A tryptophan on a helix, with a glutamate just before it, gives this site its character: a broad aromatic surface beside a negative charge. It belongs to a putative pre-16S rRNA nuclease from Gammaproteobacteria, and the binder is a nanobody. Every structure and every verdict here is computed, not measured at the bench, so whether any of these designs really binds is unknown.

Target sequence: MNNYFLLGIDYGQKKSGLAIGQSITKSCRPLKIIYNNLLDEIEATVLEWDIKIIIIGYPEYKKEGKIQKKIKLLSEEIKTRINNQIKIILHNEALTSEMAKSKFKEMRNKGLTKKKLSDYDDISASIILQSWVNENIID
Starting nanobody: DVQLQASGGGSVQAGGSLRLSCVASQNLSSDFVLGWYRQVPGSQRERVALILYDMISYAGSVEGRFTISRDNAKNSIYLQMNNLKPEDSAVYYCRAHGGKTYWGQGTQVTVSS

Numbering simply runs along each chain, not by an antibody scheme. The target's tryptophan is W49 and its glutamate E48. Around them lie strand residues of the target: F5 and I20 are greasy, Q22 and S27 polar, R29 positively charged. In the starting model, the nanobody's L50 and L52, both in CDR2, rest against W49. Its framework residues Y37 and R47 hydrogen-bond to E48, and R95 in CDR3 forms a salt bridge with the same glutamate. Further along CDR2, M55 covers F5, I20, G21 and Q22, while D54 pairs with R29 and hydrogen-bonds to S27.

The first mutant is L52H. In the parent, L52 sits in CDR2 and makes one greasy contact, with the target's W49. The mutant scores far above the parent and replaces it. H52 still touches W49, reaches L31 as well, and hydrogen-bonds to the backbone of P30. The likely reason is that histidine is both aromatic and polar, so it can keep the tryptophan contact and add a hydrogen bond that leucine cannot make.

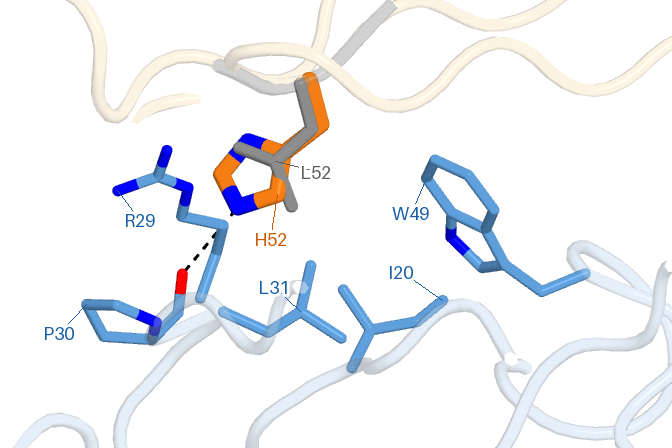
Close-up of L52H, with the old side chain gray, the new one orange and the target's I20, R29, P30, L31 and W49 blue. Here and below, any dashes link polar atoms that lie close in one sampled model; some don't hold up in repeat predictions, and the text doesn't count them.

Next comes S30D, in CDR1. The parent's S30 lies at the edge of the interface, only loosely near the target's L112. The mutant scores level with the parent, which stays. D30 remains just as loosely placed near L112, and a charge beside a greasy leucine probably has little to work with.

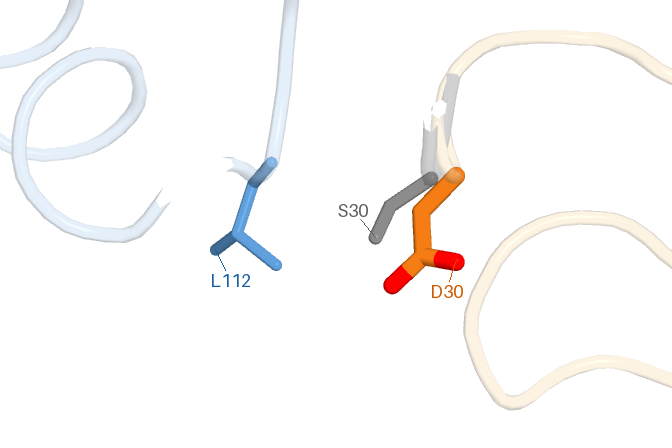
Close-up of S30D near the target's L112.

The mutant S29F/H52V changes two loops. S29, in CDR1, has no steady contact with the target; H52 is the histidine that touches L31 and W49 and hydrogen-bonds to the backbone of P30. This mutant scores below the parent and is set aside. F29 now lies against the target's K114, and V52 keeps L31 and W49 but loses its hydrogen bond, since valine's side chain has no polar group. The binder's D54 also loses its links to S27 and R29. The two mutations came together, so the drop can't be pinned on either.

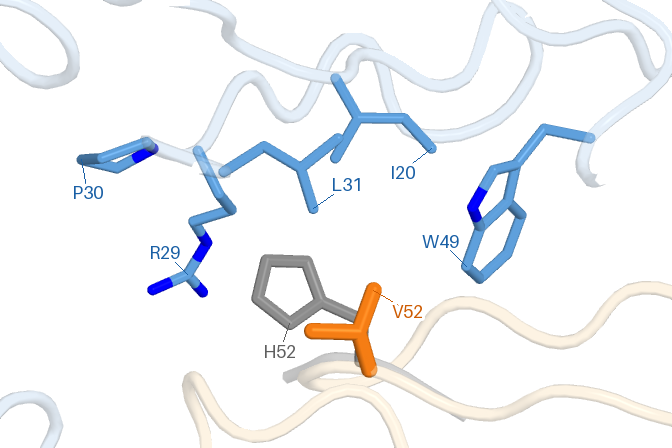
Close-up of H52V, one of the two mutations in this mutant, with the target's I20, R29, P30, L31 and W49.

V33T/M55I pairs a CDR1 mutation with a CDR2 one. V33 is only marginally in contact with the target's L31 and W49, whereas M55 covers I20, G21, S27, C28 and R29. Here the modelled interaction gets stronger, and the mutant becomes the new parent. T33 stays as marginal as the valine was. I55 gives up C28 but touches F5 and W49, and a compact, branched greasy side chain plausibly suits that mostly nonpolar patch. The contacts point to position 55, though no mutant separates the two changes.

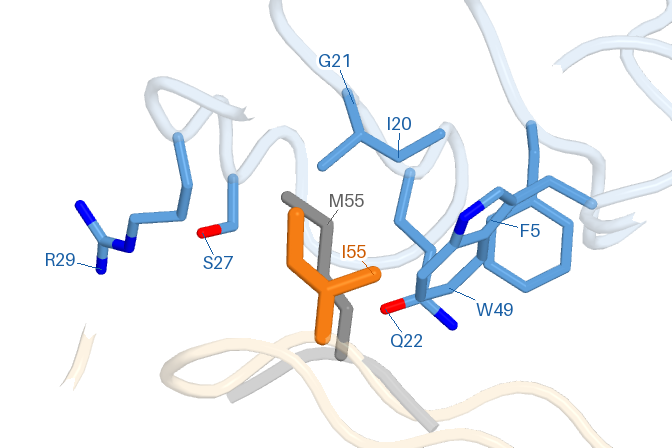
Close-up of M55I, with the target's F5, I20, G21, Q22, S27, R29 and W49.

In D31W/L50A, the parent's D31 is a CDR1 residue loosely near the target's L31, and L50 is a CDR2 residue lying against E48 and W49. The mutant scores far below the parent, which is kept. W31 finds only loose neighbors in L112, T113 and K114, while A50 holds on to W49 and loses E48. Alanine's small size may leave the helix poorly covered, but the tryptophan arrived at the same time and could share the blame.

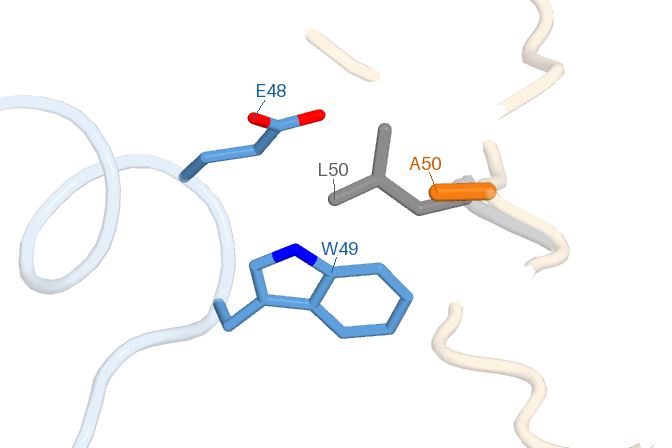
Close-up of L50A, with the target's E48 and W49.

L50A returns in L50A/I55N. Again L50 starts against E48 and W49, and I55 starts across F5, I20, G21, S27, R29 and W49. The modelled interaction gets much weaker, and the parent stands. A50 once more touches only W49. N55 keeps F5 and W49 and hydrogen-bonds to Q22, but leaves I20, G21, S27 and R29. A likely reading is that one polar contact doesn't repay the greasy contact lost, though the two mutations can't be told apart.

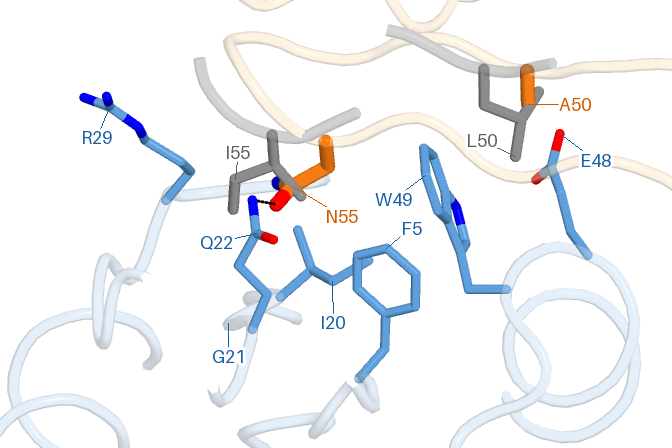
Close-up of I55N and L50A, with the target's F5, I20, G21, Q22, R29, E48 and W49.

R95Y is a single mutation in CDR3, where the parent's R95 forms a salt bridge with the target's E48. The mutant scores about the same as the parent, and nothing is carried forward. Y95 hydrogen-bonds to E48 instead. Tyrosine has no charge to offer, but its polar hydroxyl group may be enough to keep the glutamate satisfied.

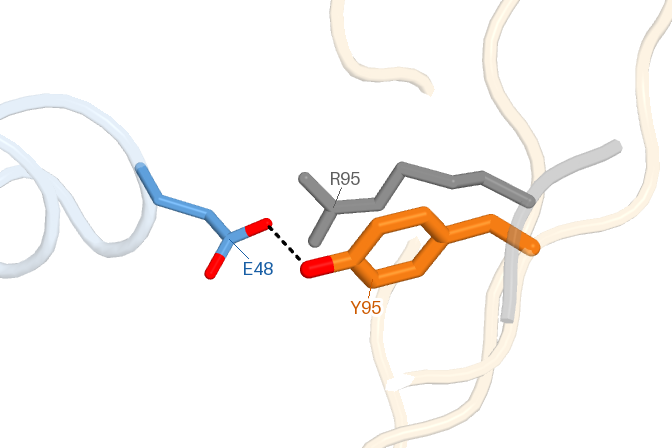
Close-up of R95Y, with the target's E48.

I56L swaps one greasy CDR2 residue for another of the same size. I56 lies at the margin, near the target's F5 and Q22. There is no real change in score, and the parent remains. L56 is just as marginal, which fits so mild a swap. Several CDR1 residues pick up new contacts, including a hydrogen bond from D31 to T113, without any visible gain in score.

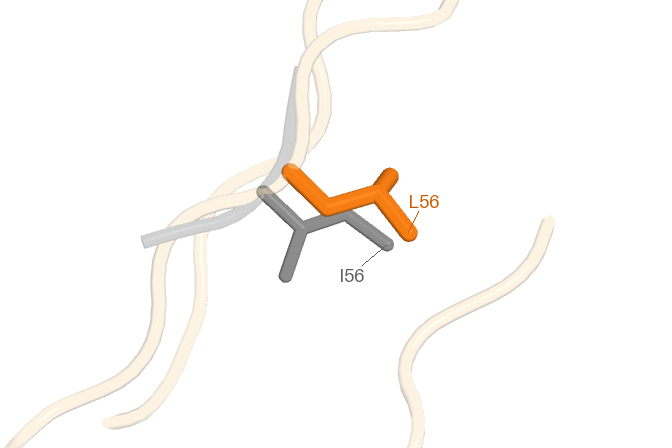
Close-up of I56L, where no target residue is close enough to be drawn.

The mutant I55M/S57G puts methionine back at 55 and removes the side chain at 57. In the parent, I55 spans F5, I20, G21, S27, R29 and W49, and S57 touches F5 and W49. This one scores below the parent and goes no further. M55 actually touches more of the target than I55 does, adding Q22 and C28, while G57 is left only grazing F5 and W49. Contacts alone therefore don't explain the loss; methionine's flexibility or glycine's missing side chain could contribute, and the pair can't be split.

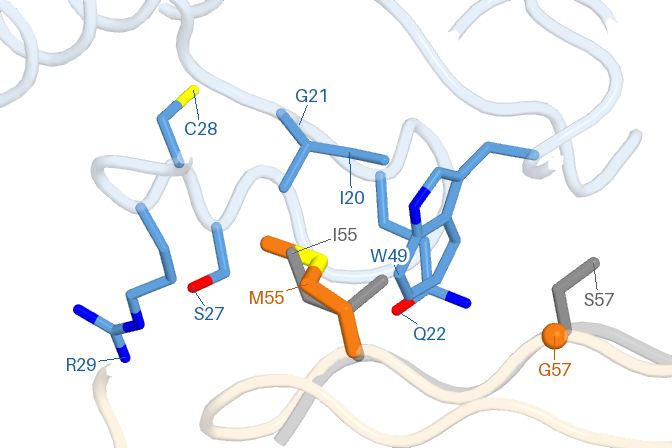
Close-up of I55M and S57G, with the target's I20, G21, Q22, S27, C28, R29 and W49.

T33V/L50R restores valine at 33, a marginal position near the target's L31 and W49, and puts a positive charge at 50, where leucine covers E48 and W49. The modelled interaction gets weaker, and the parent holds. V33 is as marginal as T33. R50 keeps both neighbors and hydrogen-bonds to the backbone of E48, but Y37 and R47 lose their own hydrogen bonds there. The larger, charged side chain probably competes with them for the glutamate, although the change at 33 can't be excluded.

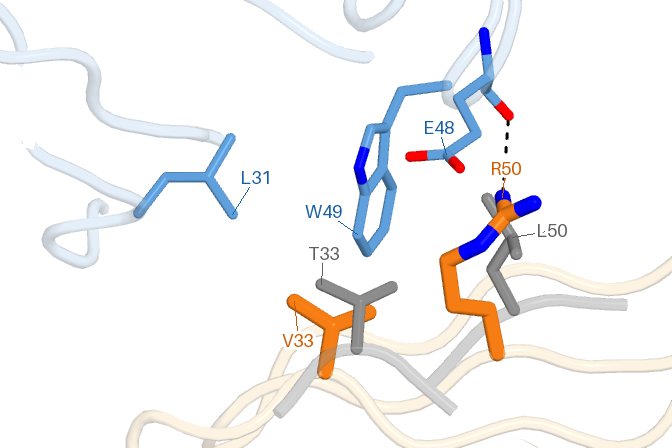
Close-up of L50R and T33V, with the target's L31, E48 and W49.

I56K/K100N touches two quiet positions. I56 is marginal near F5 and Q22, and K100, in CDR3, has no steady contact with the target. The score stays level with the parent, which is retained. K56 is no closer than the isoleucine was, and N100 still meets nothing, so there is little at either position for a change of charge to act on.

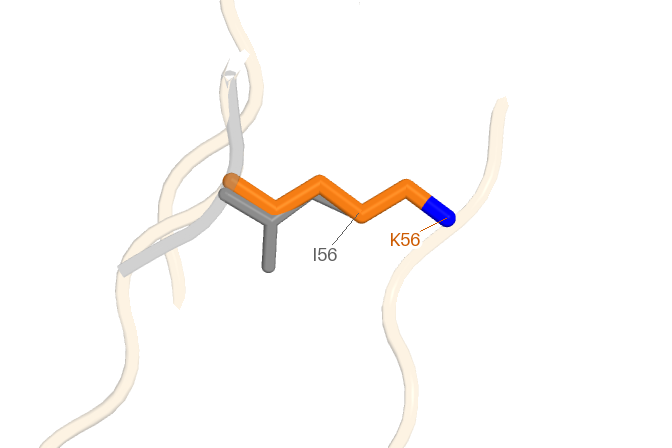
Close-up of I56K, where no target residue is close enough to be drawn.

L50Y tests position 50 alone, starting from the leucine that lies against E48 and W49. The mutant scores far below the parent and is dropped. Y50 keeps both contacts and even gains a hydrogen bond to E48, but Y37 loses its own. The added bulk and the rivalry for one glutamate are plausible causes; the contact list by itself wouldn't predict so large a fall.

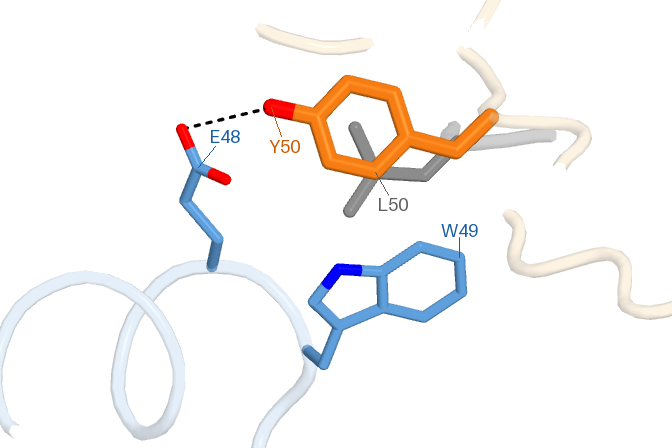
Close-up of L50Y, with the target's E48 and W49.

With S57A, the parent's S57, at the end of CDR2, touches the target's F5 and W49. The score barely moves, and the parent stays in place. A57 keeps both contacts, which suggests that serine's hydroxyl group does little here.

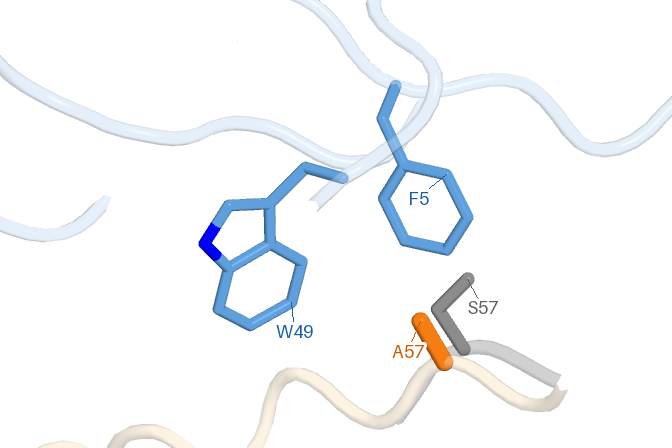
Close-up of S57A, with the target's F5 and W49.

H97E places a negative charge in CDR3, where H97 is only loosely near the target's K32. Its score matches the parent's, and the parent is kept. E97 forms a salt bridge with K32 but also sits near E48, which carries the same charge. The attraction and the repulsion may roughly cancel.

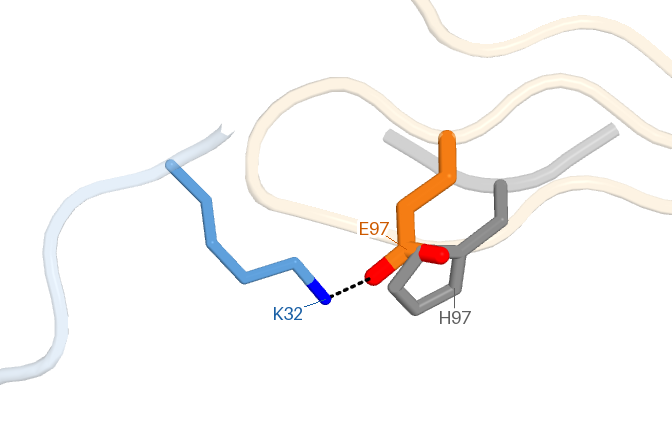
Close-up of H97E, with the target's K32.

D31R reverses a charge in CDR1, where D31 is loosely near the target's L31. Again the two score alike, and the parent is unchanged. R31 reaches out to form a salt bridge with D122, but it also lies against K115, another positive charge. Here too, gain and cost may offset each other.

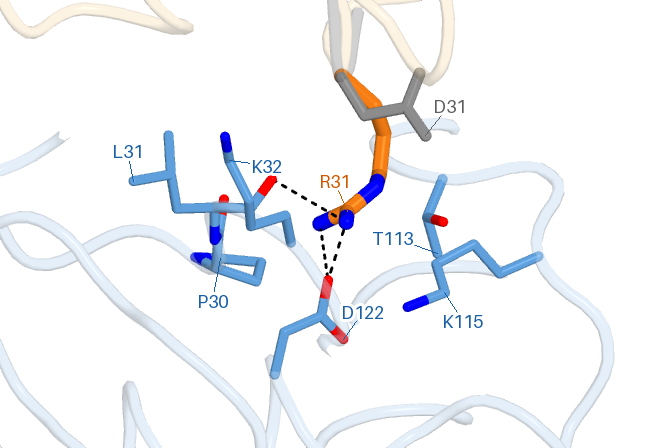
Close-up of D31R, with the target's P30, L31, K32, T113, K115 and D122.

I55L/S57K changes both ends of the CDR2 patch. I55 covers F5, I20, G21, S27, R29 and W49; S57 touches F5 and W49. The mutant scores on a par with the parent and doesn't replace it. L55 exchanges F5 for Q22 and keeps the rest, while K57 still touches F5 and W49. Leucine is as greasy as isoleucine and the same size, so the patch probably stays covered.

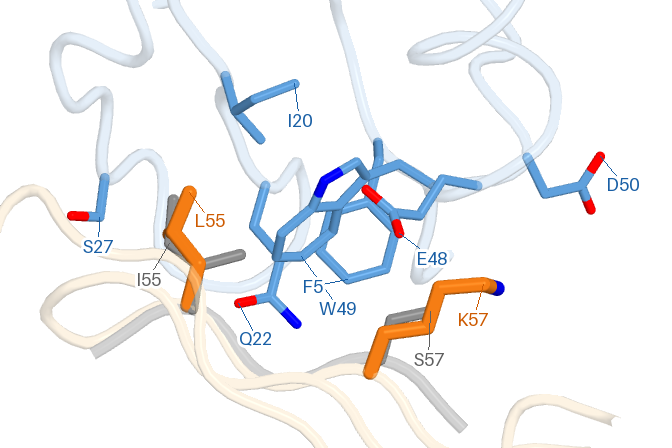
Close-up of I55L and S57K, with the target's F5, I20, Q22, S27, E48, W49 and D50.

The best design overall is therefore the V33T/M55I mutant built on L52H, which scores far above the starting nanobody.

Best design: DVQLQASGGGSVQAGGSLRLSCVASQNLSSDFTLGWYRQVPGSQRERVALIHYDIISYAGSVEGRFTISRDNAKNSIYLQMNNLKPEDSAVYYCRAHGGKTYWGQGTQVTVSS

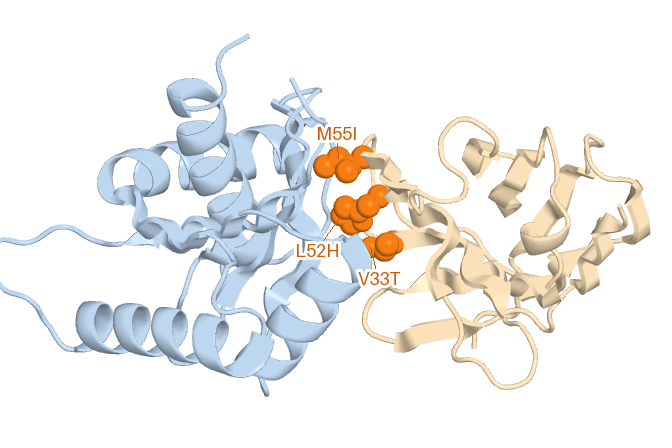
The whole complex, with the target pale blue, the binder pale orange and the side chains that differ from the start shown as orange spheres.

What the predictions favor is a CDR2 that fits closely over W49 and the strands beside it. Position 50 wants leucine: tyrosine alone scores far lower, and alanine and arginine also fall, though each came with another mutation. Position 52 wants a side chain that can touch W49 and also hydrogen-bond to the backbone of P30, as histidine does. Position 55 wants a medium-sized greasy residue; isoleucine or leucine looks suitable, methionine less so and asparagine poor, but every change there had a partner. Position 57 is tolerant, taking alanine alone and lysine alongside I55L, with glycine in doubt. At 95, either arginine or tyrosine can answer E48. The links from Y37 and R47 to E48, and from D54 to R29 and S27, recur in the best model and seem worth keeping, although none of those three residues was itself mutated. Positions 30, 56 and 97 appear to offer little, as does arginine at 31. Above all, avoid crowding E48 with a second polar side chain at 50, and don't count a new contact as a gain until it's clear what it displaces.